User: The target is the low molecular weight protein-tyrosine-phosphatase YwlE from Peptoniphilus: MKVLYICTGNTCRSPMAKLLAEVEADKKGIALSARSRGMAAHEGDALSMGALKVLAEEGIDGSFHRAKTVTDEDIEWADVIYAMTHTMAENLKRGWPQAADKIRPFAEIDIVDPFGGSLEIYRRAKDRIKETIEENMKGEAE

The starting minibinder is: MKYYALAMIEVDPKNGEQRLSPIFFSPAGLSEKEFEKARKKAEKKAKEIGKKKGKKKKPYGVEEIPDELFLELENDEDFKKKFNAILIDLD

Computed backbone of the complex, before any changes:
Amino acid sequence: MKVLYICTGNTCRSPMAKLLAEVEADKKGIALSARSRGMAAHEGDALSMGALKVLAEEGIDGSFHRAKTVTDEDIEWADVIYAMTHTMAENLKRGWPQAADKIRPFAEIDIVDPFGGSLEIYRRAKDRIKETIEENMKGEAE
Amino acid sequence: MKYYALAMIEVDPKNGEQRLSPIFFSPAGLSEKEFEKARKKAEKKAKEIGKKKGKKKKPYGVEEIPDELFLELENDEDFKKKFNAILIDLD
Repeated sequence: MKVLYICTGNTCRSPMAKLLAEVEADKKGIALSARSRGMAAHEGDALSMGALKVLAEEGIDGSFHRAKTVTDEDIEWADVIYAMTHTMAENLKRGWPQAADKIRPFAEIDIVDPFGGSLEIYRRAKDRIKETIEENMKGEAE
Repeated sequence: MKYYALAMIEVDPKNGEQRLSPIFFSPAGLSEKEFEKARKKAEKKAKEIGKKKGKKKKPYGVEEIPDELFLELENDEDFKKKFNAILIDLD
């Protein structure tokens, strides 16, 4: 299954979601191909320091991530598109109405943008993302 | 008070893969001259590390982080080891 995670800058929430989803899928023996992108990324940006740190606490090396803005090819590639907020999901549907049926908000309650915050805010966002990934993978039982 | 995280990019010559290493920390609120001195120290140290590892280092960017995050990173020996995190001495 090809999954696309989208946030604004592609330096916090969406790369955390992608990398955590890859780990969870591997644990469960689920075939996953994941990408993360930004609605308005500064191309080539690394993860924020908080994202890098909380992923390291999970045993994940985020140092290879480079931010990218979403393209038409990414939208076409994906089977499911998770936007990190409800507003982002609606904006994506307006930009790609032909893909609206595969565009969804990532979580029922939006995950707070941790950028510029404390490590605790980053940890809370990471924990919410992990829980949401596990929930979303259970729902994939069709 | 806040800190700057000055990140470098390490390039693997075999496959061109890029990763964030090393990371240097400097107190925020520096004058322009003090910041340039800190940045030059970071670049010099990154070049020394790159020569030892046979990898190219180049500046990537700067992130301003709150004190609470800096203290957590500075007190995390595993993080510092993994990402070559170094506090720059400003003299």

Where do they meet?

Expert: The site centres on the target's helical Met49, Leu52 and Lys53, flanked by stretches running from Ser63 to Arg66 and from Phe115 to Leu119. The binder covers it with three strands, two helices and adjoining loops. All structures and binding outcomes here come from computation, not measurement.

User: Call the best design so far the incumbent. How does binding shift, if at all, with proline in place of the binder's Glu72?

Expert: Glu72, in the second helix, rests against target Leu119. Predicted binding shifts sharply downward, and the starting design remains the incumbent. No reliable pose emerges, probably because proline, lacking a backbone amide hydrogen, disrupts the helix.

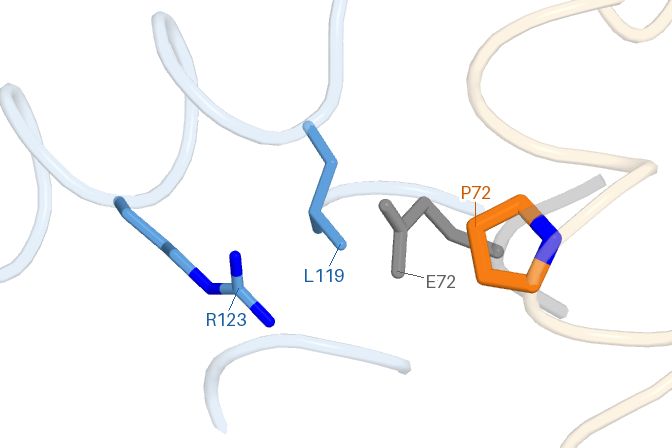
Proline (orange) in place of Glu72 (gray), overlaid on the earlier pose, with target Leu119 and Arg123 in blue. Dashes in these pictures mark polar contacts in a single prediction; the text goes by what most predictions agree on, which may be fewer bonds.

User: How would aspartate in place of Leu30 change engagement with the target?

Expert: Leu30 sits in a binder loop without consistent target contact. The substitution strengthens predicted engagement and joins the incumbent. Aspartate makes no steady contact either, but binder Pro22 and Phe24 replace Ile23 against target Met49, and binder Tyr60 leaves target Asp45 and hydrogen-bonds to Arg66. The benefit seems indirect, perhaps from a polar loop residue letting the binder settle differently.

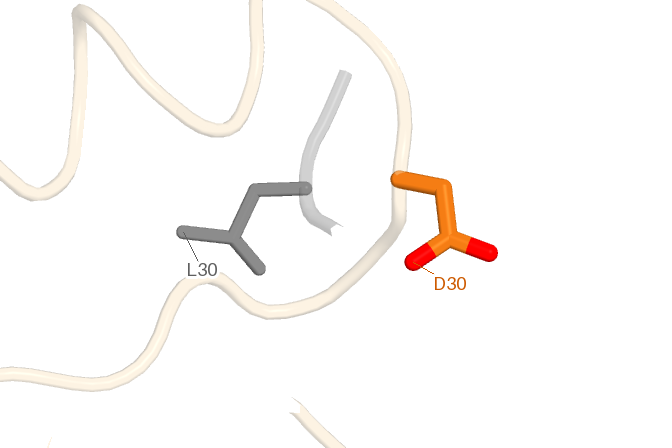
Aspartate in place of Leu30, with the old binder overlaid on the new pose and no target residue near enough to draw.

User: If the binder carried isoleucine in place of Leu20, would binding get stronger?

Expert: Leu20, on the second strand, touches target Ala46, Met49 and Ser63, and shares a backbone hydrogen bond with Ser63. Binding is predicted to weaken instead, so leucine stays. Isoleucine keeps that bond and the Ala46 contact but loses the other packing, while binder Tyr60 loses its bond to target Arg66. Branching next to the backbone may fit this surface poorly.

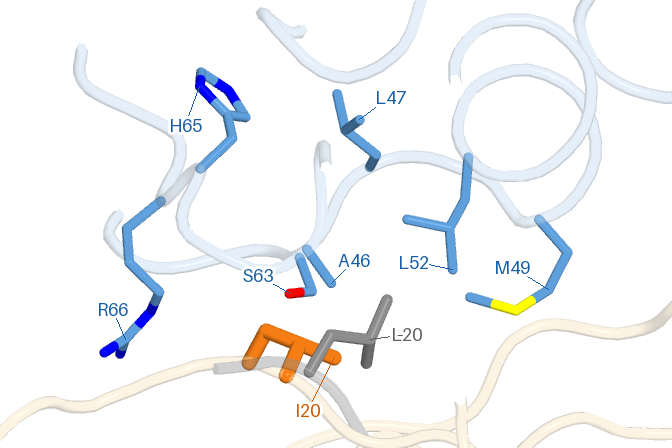
Isoleucine in place of Leu20, with target Ala46, Met49, Leu52 and Ser63.

User: What verdict would you give leucine in place of Tyr60?

Expert: Tyr60, on the third strand, lies against target Gly44 and Arg66 and hydrogen-bonds to the latter. The verdict is strongly unfavourable: predicted binding drops, and the incumbent stands. The variant has no dependable placement. Leucine cannot make tyrosine's side-chain hydrogen bond, which may matter in this incumbent's pose.

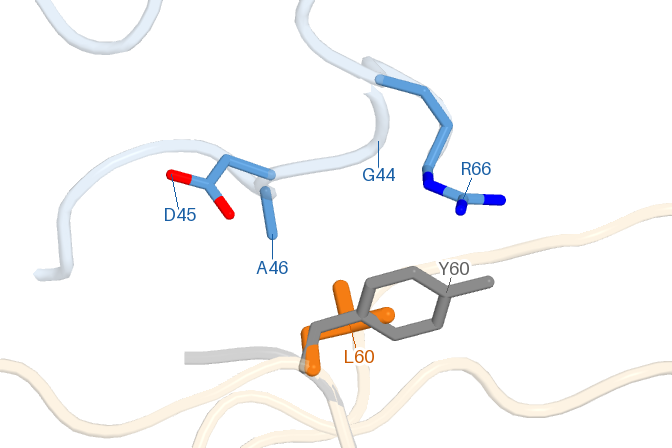
Leucine in place of Tyr60, overlaid on the earlier pose, with target Gly44, Asp45, Ala46 and Arg66.

User: Does binding shift with histidine in place of Glu68?

Expert: Glu68, in the second helix, only grazes target Ser118. Computed binding shifts far downward, so glutamate stays. No clear pose is found, and so marginal a contact does not explain so large a loss.

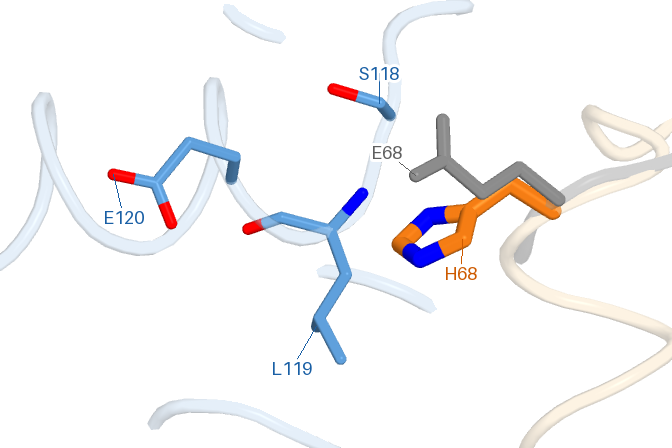
Histidine in place of Glu68, overlaid on the earlier pose, with target Ser118, Leu119 and Glu120.

User: How would isoleucine in place of Glu63 change engagement?

Expert: Glu63, on the third strand, contacts target Ser48, Met49 and Phe115, and hydrogen-bonds to the Met49 backbone. The substitution greatly weakens modelled engagement and is dropped. The pose becomes uncertain, plausibly because a hydrocarbon side chain cannot accept that hydrogen bond.

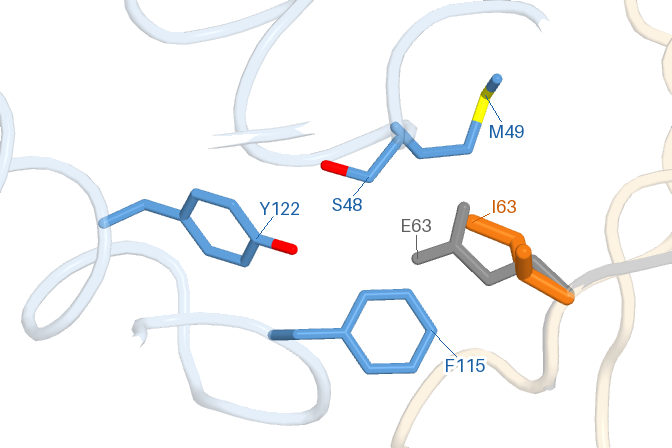
Isoleucine in place of Glu63, overlaid on the earlier pose, with target Ser48, Met49 and Phe115.

User: With alanine in place of Ile65, would binding get stronger?

Expert: Ile65, in the loop after the third strand, presses on target Met49. Binding is expected to become much weaker, so isoleucine stays. No convincing complex emerges. Alanine is probably too short to supply the same hydrophobic cover for the methionine.

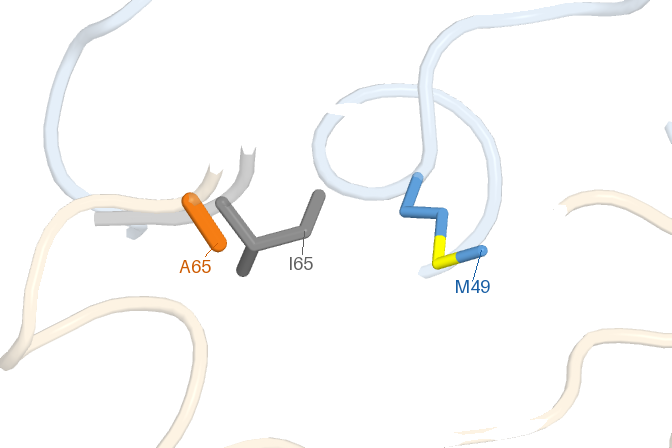
Alanine in place of Ile65, with target Met49.

User: What is the verdict on valine in place of Leu20?

Expert: Leu20 still meets target Ala46, Met49 and Ser63. The trial is unfavourable: predicted binding goes down, and leucine remains. Valine keeps Ala46, Ser63 and the backbone bond but misses Met49. As with isoleucine, binder Glu63 also loses target Phe115. Both replacements branch early, suggesting that leucine's shape and reach matter beyond its hydrophobicity.

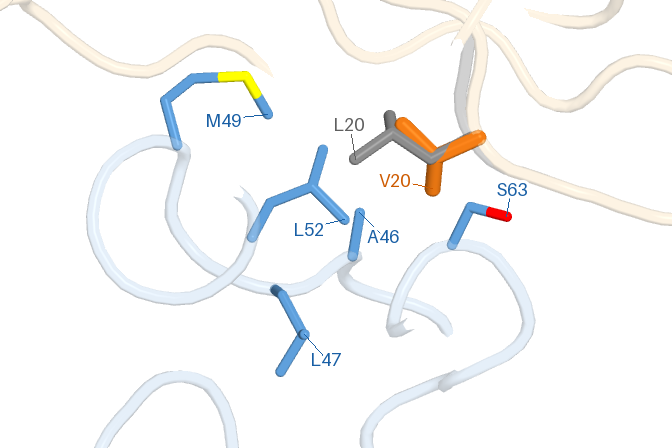
Valine in place of Leu20, with target Ala46, Met49, Leu52 and Ser63.

User: Which way, if any, does binding shift with tyrosine in place of Gln18?

Expert: Gln18, on the second strand, hydrogen-bonds to target Arg66. The prediction shifts downward, leaving the incumbent unchanged. Tyrosine leans on Arg66 without that bond, and binder Ile9 loses contact with the same arginine. The ring apparently does not repay those losses.

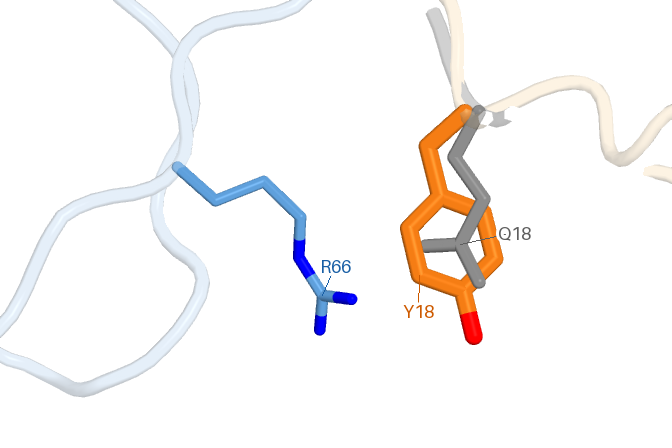
Tyrosine in place of Gln18, with target Arg66.

User: What would isoleucine in place of Pro22 do to engagement?

Expert: Pro22, also on the second strand, touches target Met49. Predicted engagement strengthens, and the incumbent now carries Ile22 alongside Asp30. Isoleucine touches Met49 too, and may offer a better hydrophobic surface while suiting a strand better than proline. Nearby, binder Glu17 and Arg19 lose their packing against target Phe64 and Ser63 respectively, and binder Gln18 loses its bond to target Arg66, so that bond appears dispensable here.

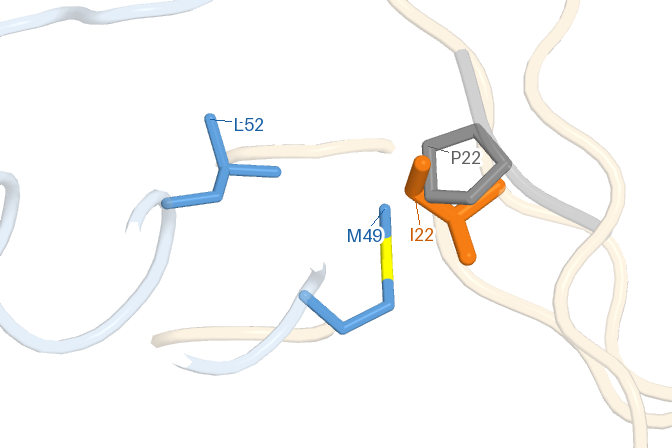
Isoleucine in place of Pro22, with target Met49 and Leu52.

User: Would valine in place of Ala5 make binding stronger?

Expert: Ala5, on the first strand, also meets target Met49. Modelled binding instead weakens greatly, so alanine stays. Valine retains the contact, while binder Tyr60 picks up target Gly44, Asp45 and the His65 backbone. Extra bulk may crowd the methionine and nudge the binder into a poorer fit despite the added contacts.

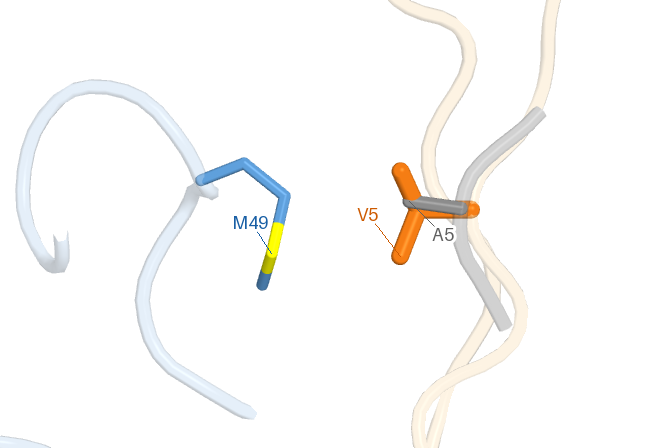
Valine in place of Ala5, with target Met49.

User: How would you judge tyrosine in place of Glu72?

Expert: Glu72 still lies against target Leu119. The verdict is unfavourable: computed binding falls, and glutamate is kept. Tyrosine touches the same leucine, so the contacts leave the decline unexplained.

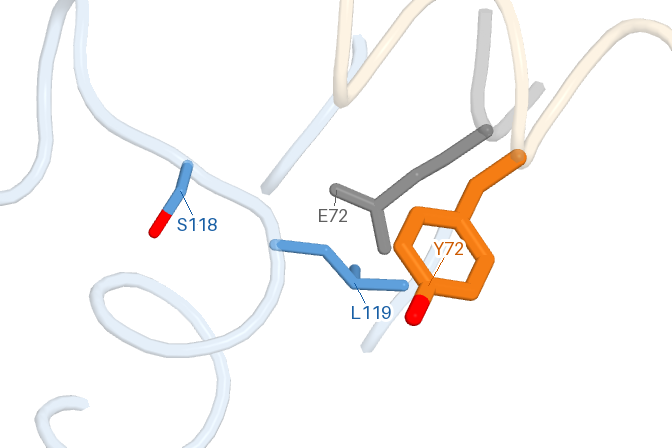
Tyrosine in place of Glu72, with target Ser118 and Leu119.

User: How does binding move with tyrosine in place of Pro66?

Expert: Pro66, in the loop before the second helix, sits against target Gly116. Predicted binding moves downward, so proline stays. Tyrosine contacts target Gly117 and Ser118 instead. Compact, rigid proline may fit the bare glycine backbone better while steadying its own loop.

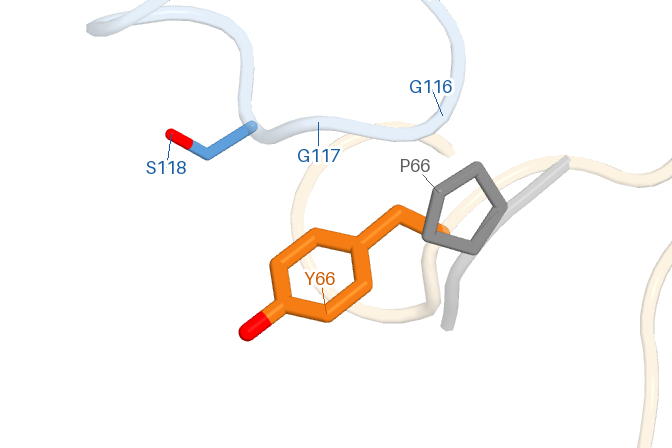
Tyrosine in place of Pro66, with target Gly116, Gly117 and Ser118.

User: How would glutamate in place of Asp76 affect engagement?

Expert: Asp76, in the loop between the second and third helices, forms a salt bridge with target Lys53. Modelled engagement weakens, and aspartate is retained. Glutamate preserves the bridge and adds packing against the lysine, but its longer, more flexible side chain may cost more to hold in position.

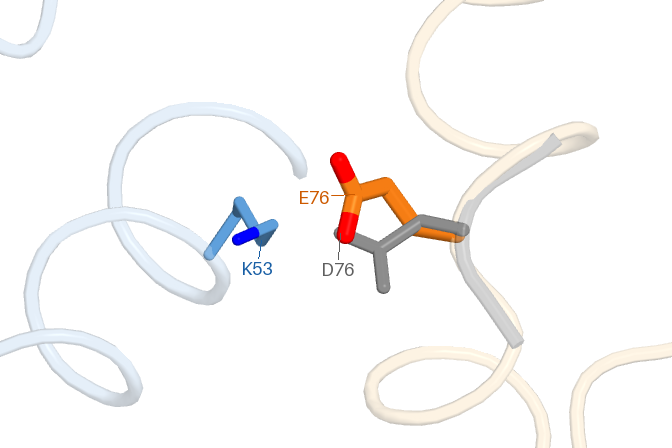
Glutamate in place of Asp76, with target Lys53.

User: If the binder carried asparagine in place of Glu63, would it bind more strongly?

Expert: Glu63 now touches target Ser48 and still hydrogen-bonds to the Met49 backbone. Binding is predicted to be far weaker, so the incumbent holds. No trustworthy pose emerges. Asparagine is polar but shorter and uncharged; together with the isoleucine trial, this suggests the position needs glutamate's reach, its charge, or both.

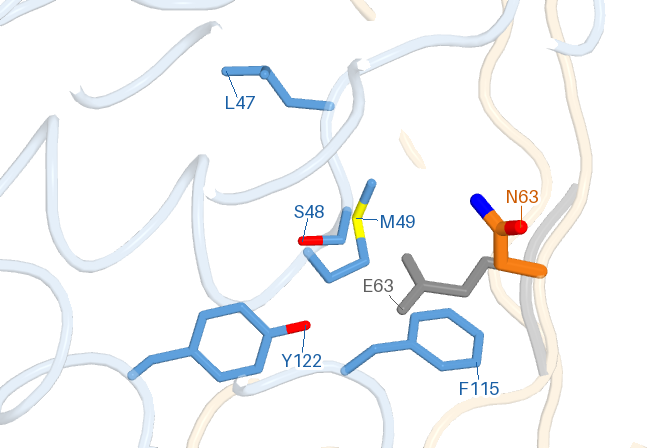
Asparagine in place of Glu63, with target Ser48, Met49 and Phe115.

User: What verdict would you give leucine in place of Tyr60 on the present incumbent?

Expert: Here Tyr60 only rests against target Arg66, without a hydrogen bond. The verdict is strongly favourable: predicted binding rises markedly, and this variant becomes the incumbent. Leucine keeps the Arg66 contact, and binder Pro66 gains target Gly117.

The same substitution fares badly in the earlier trial, and the two backgrounds differ only at binder position 22. With Ile22 present, tyrosine seems to have no polar job left, so a smaller hydrophobic side chain may sit better along the arginine's aliphatic stem.

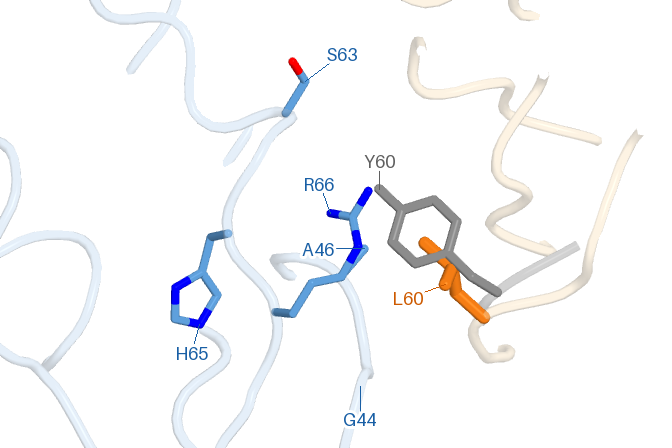
Leucine in place of Tyr60, with target Gly44, Ala46, His65 and Arg66.

User: Which design is best overall?

Expert: The one carrying Ile22, Asp30 and Leu60, which has a confidently modelled interface and is predicted to bind far better than the start: MKYYALAMIEVDPKNGEQRLSIIFFSPAGDSEKEFEKARKKAEKKAKEIGKKKGKKKKPLGVEEIPDELFLELENDEDFKKKFNAILIDLD

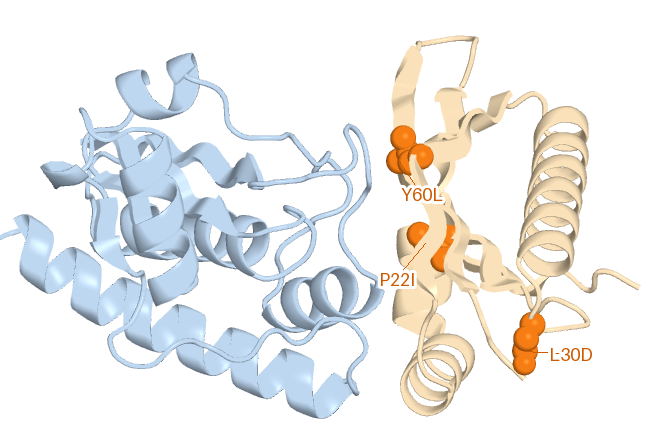
The final complex, with the target pale blue, the binder pale orange and side chains that differ from the start as orange spheres.

User: What does this target want from a binder?

Expert: The predictions favour a closely fitted hydrophobic surround for target Met49, built from the binder's small Ala5 and larger Ile22, Ile65 and Leu73, with Glu63 hydrogen-bonding to the methionine's backbone. Binder Phe79 and Phe83 cover target Leu52, and binder Leu69 meets target Leu119, though these three and Leu73 are untested.

Around that core, they favour leucine at binder position 20 against target Leu52 and Ser63, proline at 66 against the target's glycines, glutamate at 72 beside target Leu119, and aspartate at 76 pairing with target Lys53. Leucine at 60 suits target Arg66 once Ile22 is present, and aspartate at 30 helps from outside the interface.

They disfavour early branching at binder position 20, more bulk at 5, less at 65, isoleucine or asparagine at 63, histidine at 68, proline at 72, a longer acid at 76, and tyrosine at 18, 66 or 72. Added contacts alone do not ensure better predicted binding, and a rejected substitution can merit another trial once the interface changes.